# Mutating a nanobody against an HMA domain-containing protein

The target is an HMA domain-containing protein from the Bacteroidota/Chlorobiota group.

Target sequence: MEVFVFKTNIYRLNHLEKLKPVINNHKGIQAWSVDLQDIDKVLRVEAELSSPAEIIHLVNKAGFYCEELPD

Starting nanobody, numbered sequentially along the chain: QVQLQESGGGSVQPGGSLTLSCAASGYTYSIEAMGWFRQAPGKENEGVAAIRARDGSTTYADSVKGRFTISRDNAKDTVYLRMNSLKPEDTAIYYCASGRASPRGHLMVQYWGQGTQVTVSS

Computed backbone of the complex, before any changes:
């Protein structure tokens, strides 16, 4: 189990509704959450993945900016 | 999974009061924080209030401080938002949300409800 954190432009609850089906269909992702109030709109993902690349792809595919944060 | 059900919305005149409630069910022991967001037409989402499960600490948006109180019933995994001195600008759909607590004390949203309408008009 790995934890990945990302800077995003997800700032509304209806943005979460768009992201939900894209992320929830991925079997390697166990949980995710977004700080809608943070300046970076941090997305936190708990996953059984070796790298953040798949998560970035999914978030981009849902129409949002996504950049891995280093810690 | 966690499911959230809001209730208590409605219409009220300026200066009036309403109390919203949100019942959580499912894997509720995983909840680190609960809170309320609101969406008014033509405006950004606004975090309204949040309460932490661990210590009961609360946060409020500046726009509602002194008028709104968030509280939690530990026995029932239910949070309440008591809204006093309501103003027309409080008109919005209010959404209950739950999730993790960030290091800064923000609610990191994992789950949210369908929303309940609050309308304040004369």
């Amino acid at each position: 189990m790995e934890v990945f954190v990302f800077k995003t432009n997800i700032y509304r609850l209806n943005h979460l509704e768009k992201l939900k089906p894209v992320i929830n269909n991925h079997k390697g992702i166990q949980a995710w959450s977004v700080d809608l109030q943070d300046i970076d709109k941090v997305l936190r993902v708990e996953a059984e993945l070796s790298s953040p690349a798949e998560i970035i792809h999914l978030v981009n595919k849902a129409g949002f900016y996504c950049e891995e944060l280093p810690d | 999974q966690v499911q959230l059900q809001e209730s208590g919305g409605g219409s009220v005149q300026p200066g009036g009061s309403l109390t919203l409630s949100c019942a959580a069910s499912g894997y509720t022991y995983s909840i680190e924080a609960m809170g309320w967001f609101r969406q008014a037409p033509g405006k950004e989402n606004e975090g309204v209030a949040a309460i932490r499960a661990r210590d009961g600490s609360t946060t409020y948006a500046d726009s509602v401080k002194g008028r709104f109180t968030i509280s939690r019933d530990n026995a029932k995994d239910t949070v309440y938002l008591r809204m006093n001195s309501l103003k027309p600008e409080d008109t919005a759909i209010y959404y209950c949300a739950s999730g993790r607590a960030s290091p800064r004390g923000h609610l990191m949203v994992q789950y949210w409800g369908q929303g309940t309408q609050v309308t304040v008009s004369s």

All structures and changes in binding described here are computed predictions, and none has been checked by experiment.

## S102E + L107S

The first design mutates the nanobody's CDR3, where S102 grazes target D35 and L107 lightly contacts target V34, D35 and Q37. Judged against the parent sequence (the best design so far, here the starting one), S102E + L107S confers greatly diminished predicted binding.

The complex cannot be modelled reliably. Glutamate may be repelled by D35, although losing the hydrophobic leucine could also matter.

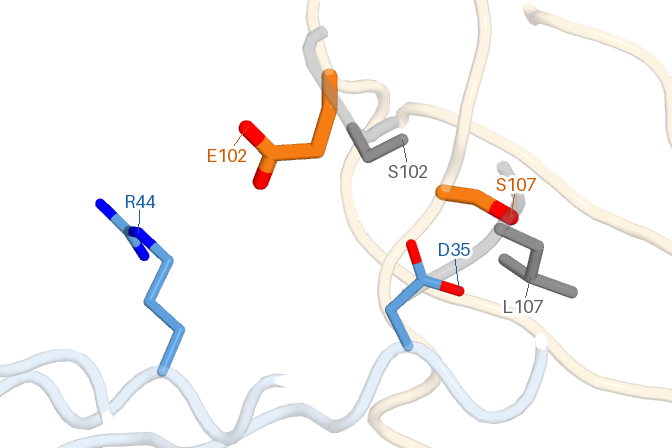
S102E + L107S laid onto the parent's pose near target D35 and R44, with old side chains gray, new ones orange and target residues blue. Only one of the repeated predictions is pictured each time, with dashes for its possible hydrogen bonds; the text follows the consensus of the predictions, so the two can differ.

## A53T + L107V

A53, in CDR2, makes no lasting contact with the target, while L107 sits at the edge of the interface. Predicted binding under A53T + L107V is improved, and this design becomes the parent sequence.

T53 remains out of contact, V107 keeps leucine's light contacts, and a salt bridge from binder R104 to target D38 is lost. The contacts do not explain the gain.

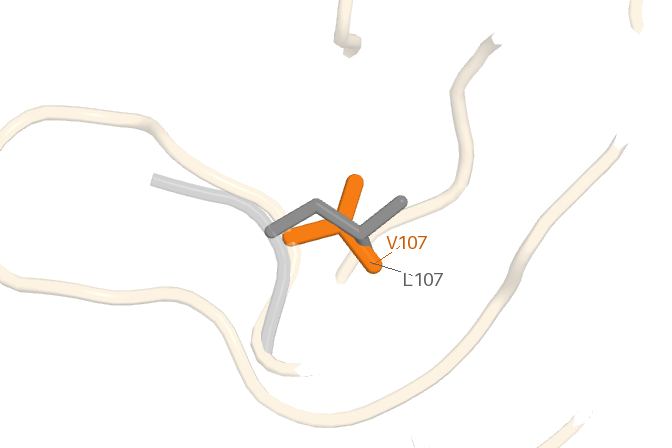
L107V, with no target residue close enough to be drawn.

## R100D + M108F

In CDR3, R100 forms a salt bridge with target E46 but lies near the like-charged target R44. M108 rests against target D35 and R44. R100D + M108F is predicted to weaken binding sharply.

D100 forms a salt bridge with R44, and F108 contacts D35 and target V42. The new charge pairing looks reasonable, so the rigid ring may be the problem, though losing the E46 bridge could contribute.

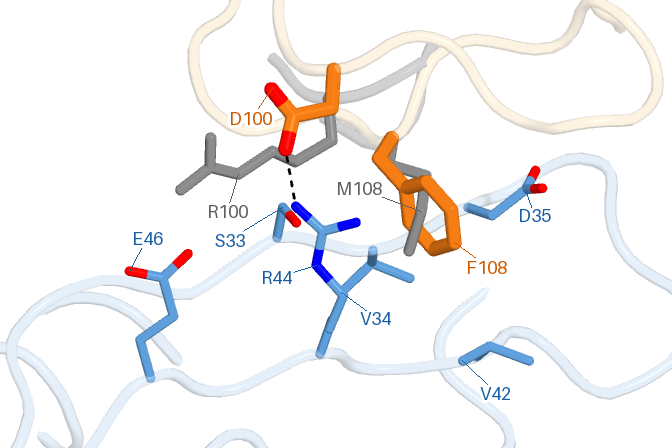
R100D + M108F beside target D35, V42, R44 and E46.

## V109Y + Q110V

V109 nestles against target L16 and L36 and makes a backbone-to-backbone hydrogen bond with target V34. Its CDR3 neighbor Q110 lies against target S33. With V109Y + Q110V, modelled binding suffers badly.

No dependable structure of the complex emerges. Valine is compact and suits strand-like pairing, so a bulky tyrosine may crowd the leucines and pull the backbones apart.

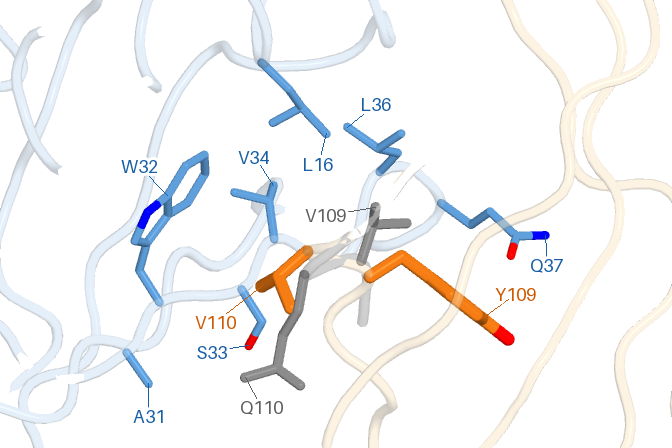
V109Y + Q110V laid onto the parent's pose near target L16, S33, V34 and L36.

## A33K + Q110M

Binder A33, in CDR1, has no persistent target contact, and Q110 leans on target S33. Relative to the parent sequence, A33K + Q110M confers improved predicted binding, and both mutations are carried forward.

K33 stays clear of the target, and M110 keeps the contact with S33. Nearby, binder S102 gains a hydrogen bond to target D35, and binder M108 now reaches target S33 and V34. CDR3 may be settling more closely onto this strand, but neither mutation can be credited alone.

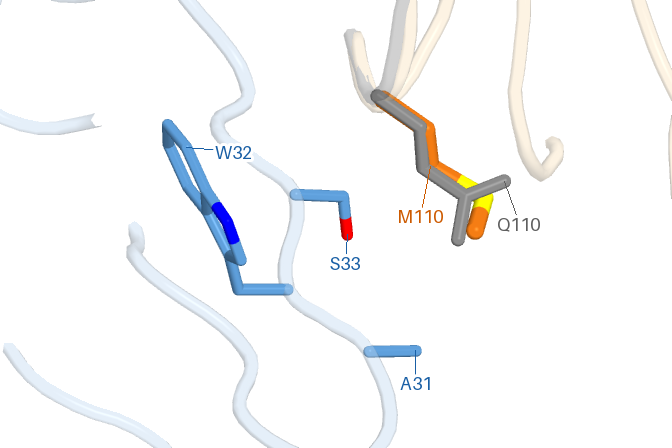
Q110M beside target A31, W32 and S33.

## M108Y + V109Q

M108 now lies along target S33, V34 and D35, while V109 contacts target L16 and pairs with the V34 backbone. Predicted binding under M108Y + V109Q is severely impaired.

The nanobody's placement becomes uncertain. Tyrosine may follow the strand less well than flexible methionine, and glutamine brings a polar amide to a hydrophobic spot.

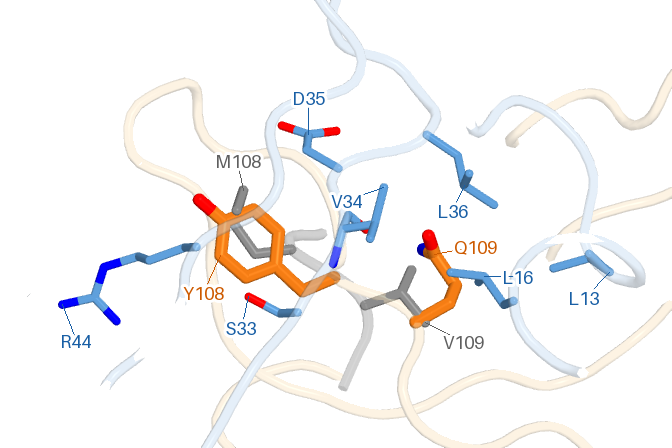
M108Y + V109Q near target L16, S33, V34 and D35.

## M108S + V109Y

This design shrinks M108, which covers target S33 to D35, and enlarges V109, which sits against target L16. M108S + V109Y greatly weakens computed binding.

The modelled arrangement is again unreliable. Serine is probably too short to cover the strand. Y109 has now accompanied a large predicted loss with different partners, which casts suspicion on it.

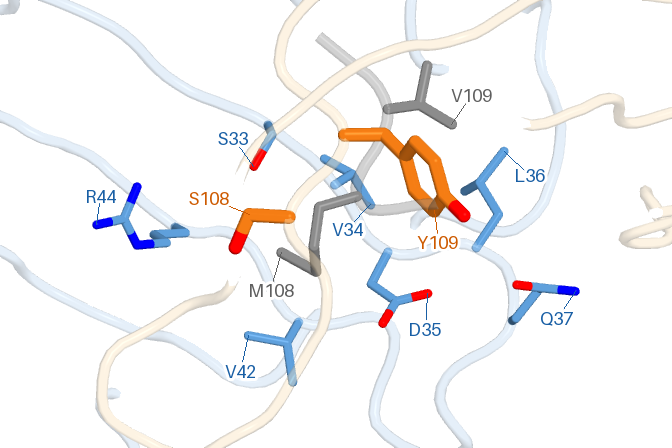
M108S + V109Y near target S33, V34, D35 and L36.

## H106K + M108Y

H106, in CDR3, hydrogen-bonds to target D35 and rests against both D35 and Q37. M108 contacts the same aspartate. With H106K + M108Y, predicted binding falls steeply.

No trustworthy binding geometry is found. Lysine could pair with D35 in principle, but may not replace a ring that supplies both a flat surface and a directed hydrogen bond. Y108 is an equally plausible cause.

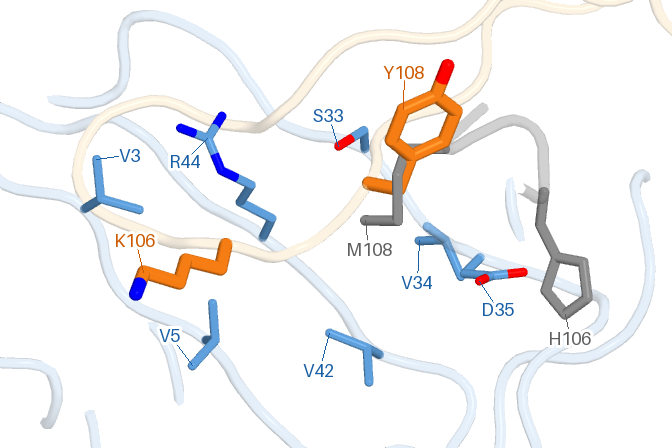
H106K + M108Y laid onto the parent's pose near target S33, V34, D35 and V42.

## R100K + M108H

R100 bridges to target E46, and M108 spans target S33 to D35. Compared with the parent sequence, R100K + M108H confers much poorer predicted binding.

K100 makes no sustained contact. H108 keeps methionine's contacts, reaches target V42, and hydrogen-bonds to S33 and the D35 backbone. These additions may not repay the lost salt bridge or the cost of stripping water from a polar ring.

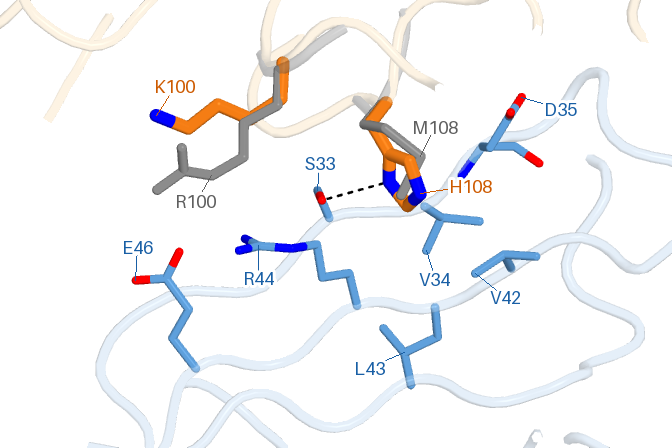
R100K + M108H beside target S33, D35, V42, R44 and E46.

## R100K + S102Y

Here the mutations replace R100, the partner of target E46, and S102, which hydrogen-bonds to target D35. Modelled binding under R100K + S102Y is heavily impaired.

The model cannot place the nanobody with confidence. Lysine may again miss E46, while tyrosine holds its hydroxyl much farther from the backbone than serine does, probably too far for the same bond.

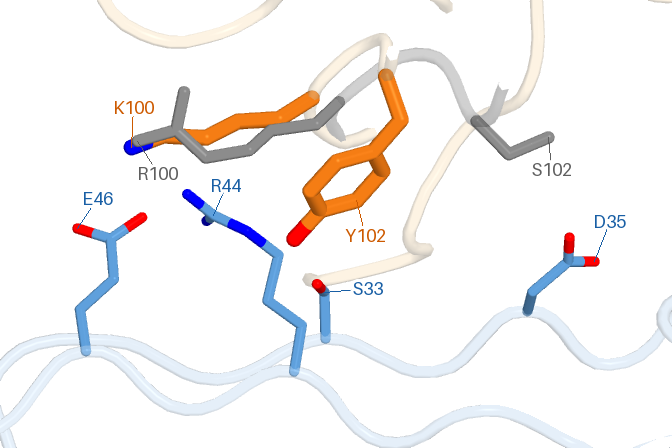
R100K + S102Y laid onto the parent's pose near target D35, R44 and E46.

## R100Y + M110H

R100 sits by the opposite charges of target R44 and E46, and M110 lies against target S33. R100Y + M110H is expected to weaken binding greatly.

Y100 hydrogen-bonds to E46, while H110 shifts to target W32 and bonds to its backbone. A neutral hydrogen bond may be a poor substitute for a salt bridge, and moving away from S33 may add to the cost.

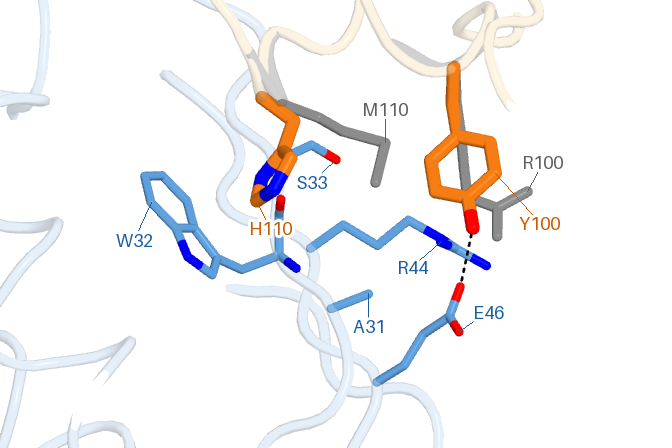
R100Y + M110H beside target W32, S33, R44 and E46.

## M108I + M110V

Both methionines contact target S33, and M108 extends to V34 and D35. With M108I + M110V, predicted binding suffers greatly.

I108 retains only D35, and V110 merely brushes target W32 and S33. Binder R100 trades its E46 salt bridge for a hydrogen bond to S33, and binder S102 loses its bond to D35. In the framework, F37 moves from target L36 to L13, and Q39 rests against target R12. The shorter, branched side chains appear to shift the whole interface.

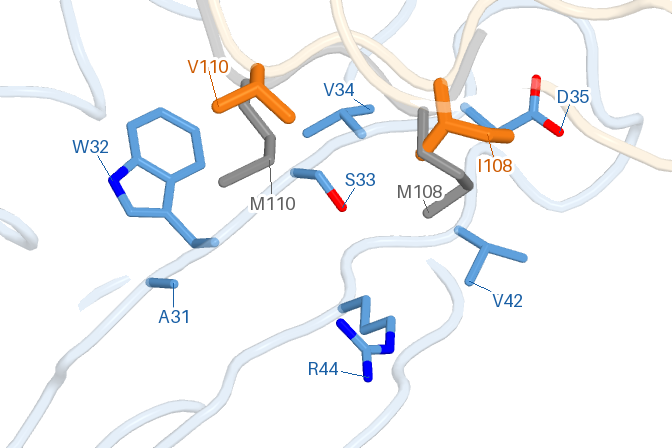
M108I + M110V beside target W32, S33, V34 and D35.

## H106R + M108R

H106 and M108 both touch target D35, the histidine through a hydrogen bond. Judged against the parent sequence, H106R + M108R confers sharply diminished computed binding.

The prediction yields no credible complex. Although D35 is acidic, target R44 is nearby, and long, charged side chains may fit this surface poorly.

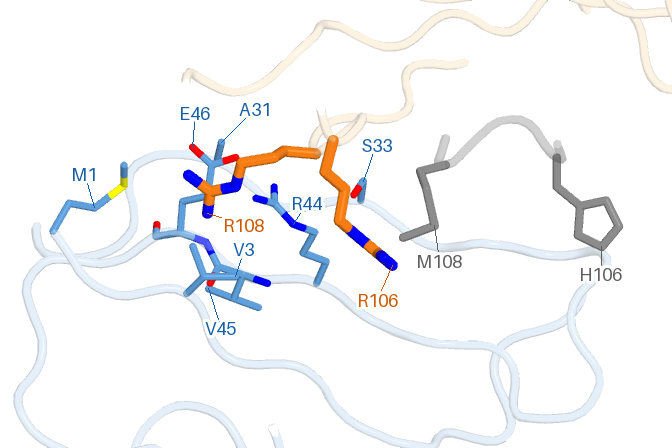
H106R + M108R laid onto the parent's pose near target S33, R44 and E46.

## S102R + V109H

S102 hydrogen-bonds to target D35, while V109 contacts target L16 and the V34 backbone. Predicted binding under S102R + V109H is strongly impaired.

The binding mode is left unresolved. Arginine may be too large for serine's place despite its complementary charge, and histidine is bulkier and more polar than valine.

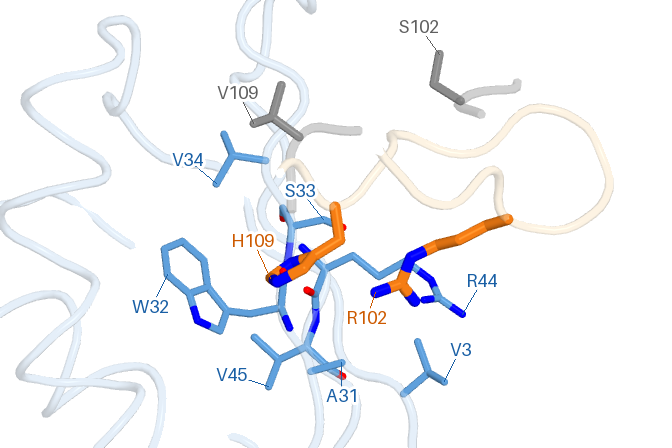
S102R + V109H laid onto the parent's pose near target W32, S33, V34 and R44.

## S102R + V109K

The same arginine replaces S102 beside target D35, and lysine now replaces V109 beside target L16. S102R + V109K weakens modelled binding by a wide margin.

Once more, the partners have no convincing arrangement. Burying a charge against leucine would be costly, but R102 is shared with the previous design and could account for both results.

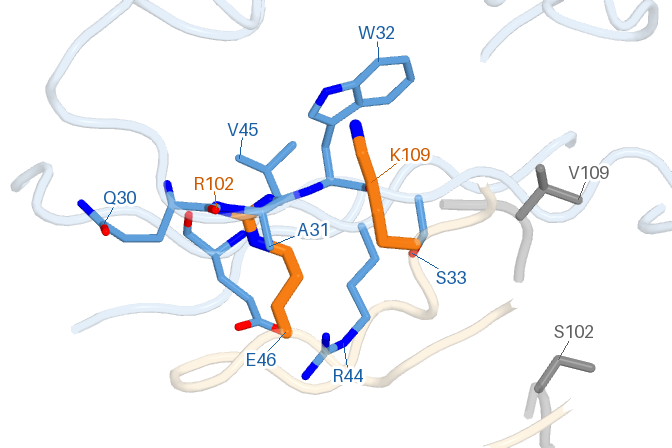
S102R + V109K laid onto the parent's pose near target W32, S33, R44 and E46.

## R100E + V107I

R100 pairs with target E46 while lying close to target R44, and V107 skims target V34, D35 and Q37. With R100E + V107I, predicted binding improves, and this design becomes the parent sequence.

E100 forms a salt bridge with R44 and now has E46 as its like-charged neighbor. I107 remains peripheral. The reversed pairing is a plausible source of the gain, though it is not isolated. D100 also bridged to R44, so that design's loss may reflect aspartate's shorter reach or the accompanying M108F.

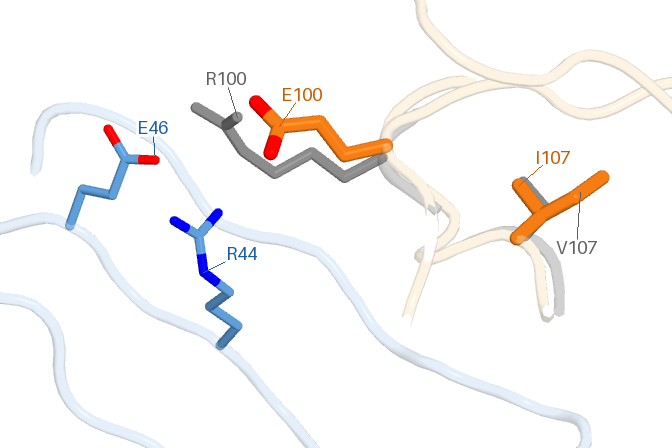
R100E + V107I, with target R44 and E46.

## R104L + H106F

In the current parent sequence, CDR3's R104 again forms a salt bridge with target D38, and H106 hydrogen-bonds to target D35. Against that parent, R104L + H106F confers greatly reduced predicted binding.

The complex is no longer modelled with any certainty. Neither new side chain can donate a hydrogen bond, which probably leaves this acidic patch short of partners.

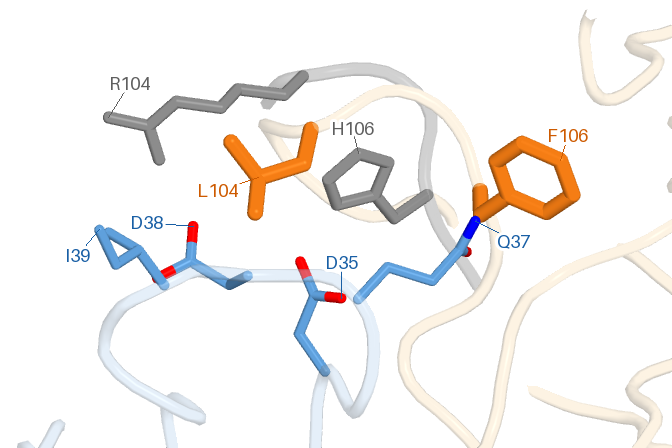
R104L + H106F laid onto the parent's pose near target D35, Q37 and D38.

## I107V + M110Q

I107 lightly contacts target V34, D35 and Q37, and M110 now only grazes target A31, W32 and S33. Predicted binding under I107V + M110Q is essentially preserved, and the parent sequence is retained.

V107 and Q110 make the same faint contacts. Unless their effects cancel, these reversions suggest that I107 and M110 contribute little here, pointing indirectly to E100 and perhaps K33 for the earlier gains.

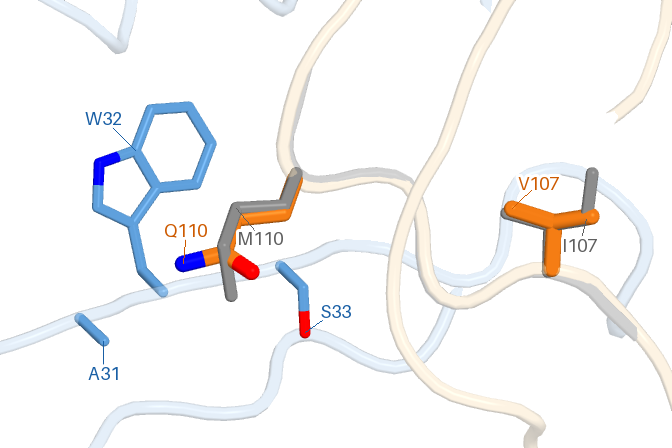
I107V + M110Q, with target A31, W32 and S33.

## What the predictions favor for this target

The best design overall carries A33K + A53T + R100E + L107I + Q110M and is predicted to bind far better than the starting nanobody, with a confidently modelled interface.

Final sequence: QVQLQESGGGSVQPGGSLTLSCAASGYTYSIEKMGWFRQAPGKENEGVAAIRTRDGSTTYADSVKGRFTISRDNAKDTVYLRMNSLKPEDTAIYYCASGEASPRGHIMVMYWGQGTQVTVSS

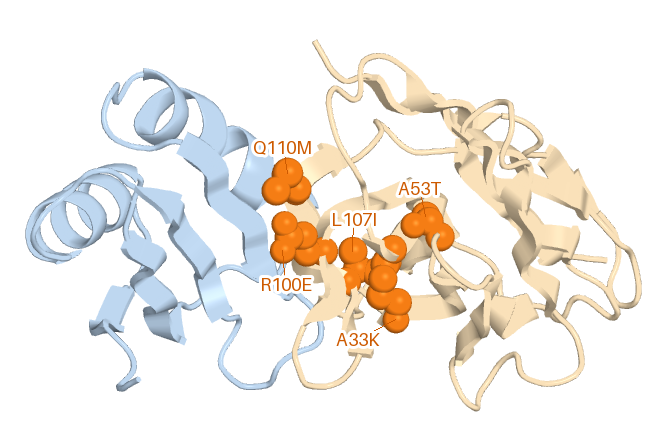
The final complex, with the target pale blue, the binder pale orange and side chains that differ from the start as orange spheres.

The predictions favor a CDR3 that follows the target's S33 to D35 strand. This suits a flexible, unbranched methionine at binder position 108 and a compact, hydrophobic valine at 109, which pairs with the V34 backbone and, in the final model, contacts L36.

The target's charged residues appear to need well-placed partners: small, polar S102 and the ring of H106 for D35, R104 for D38, and E100 for R44. The nanobody framework, never mutated here, supplies aromatic contacts. W112 lies against target L13, L16, E17, K20 and W32 and hydrogen-bonds to E17, while Y95 meets L13 and F37 meets Q37.

The periphery is more tolerant, accepting valine or isoleucine at 107 and glutamine or methionine at 110. The predictions disfavor larger residues at 102, bulky or polar ones at 109, and replacing H106 or M108, even when the substitute adds hydrogen bonds. Because every mutation was tested in a pair, these preferences for individual positions remain inferences.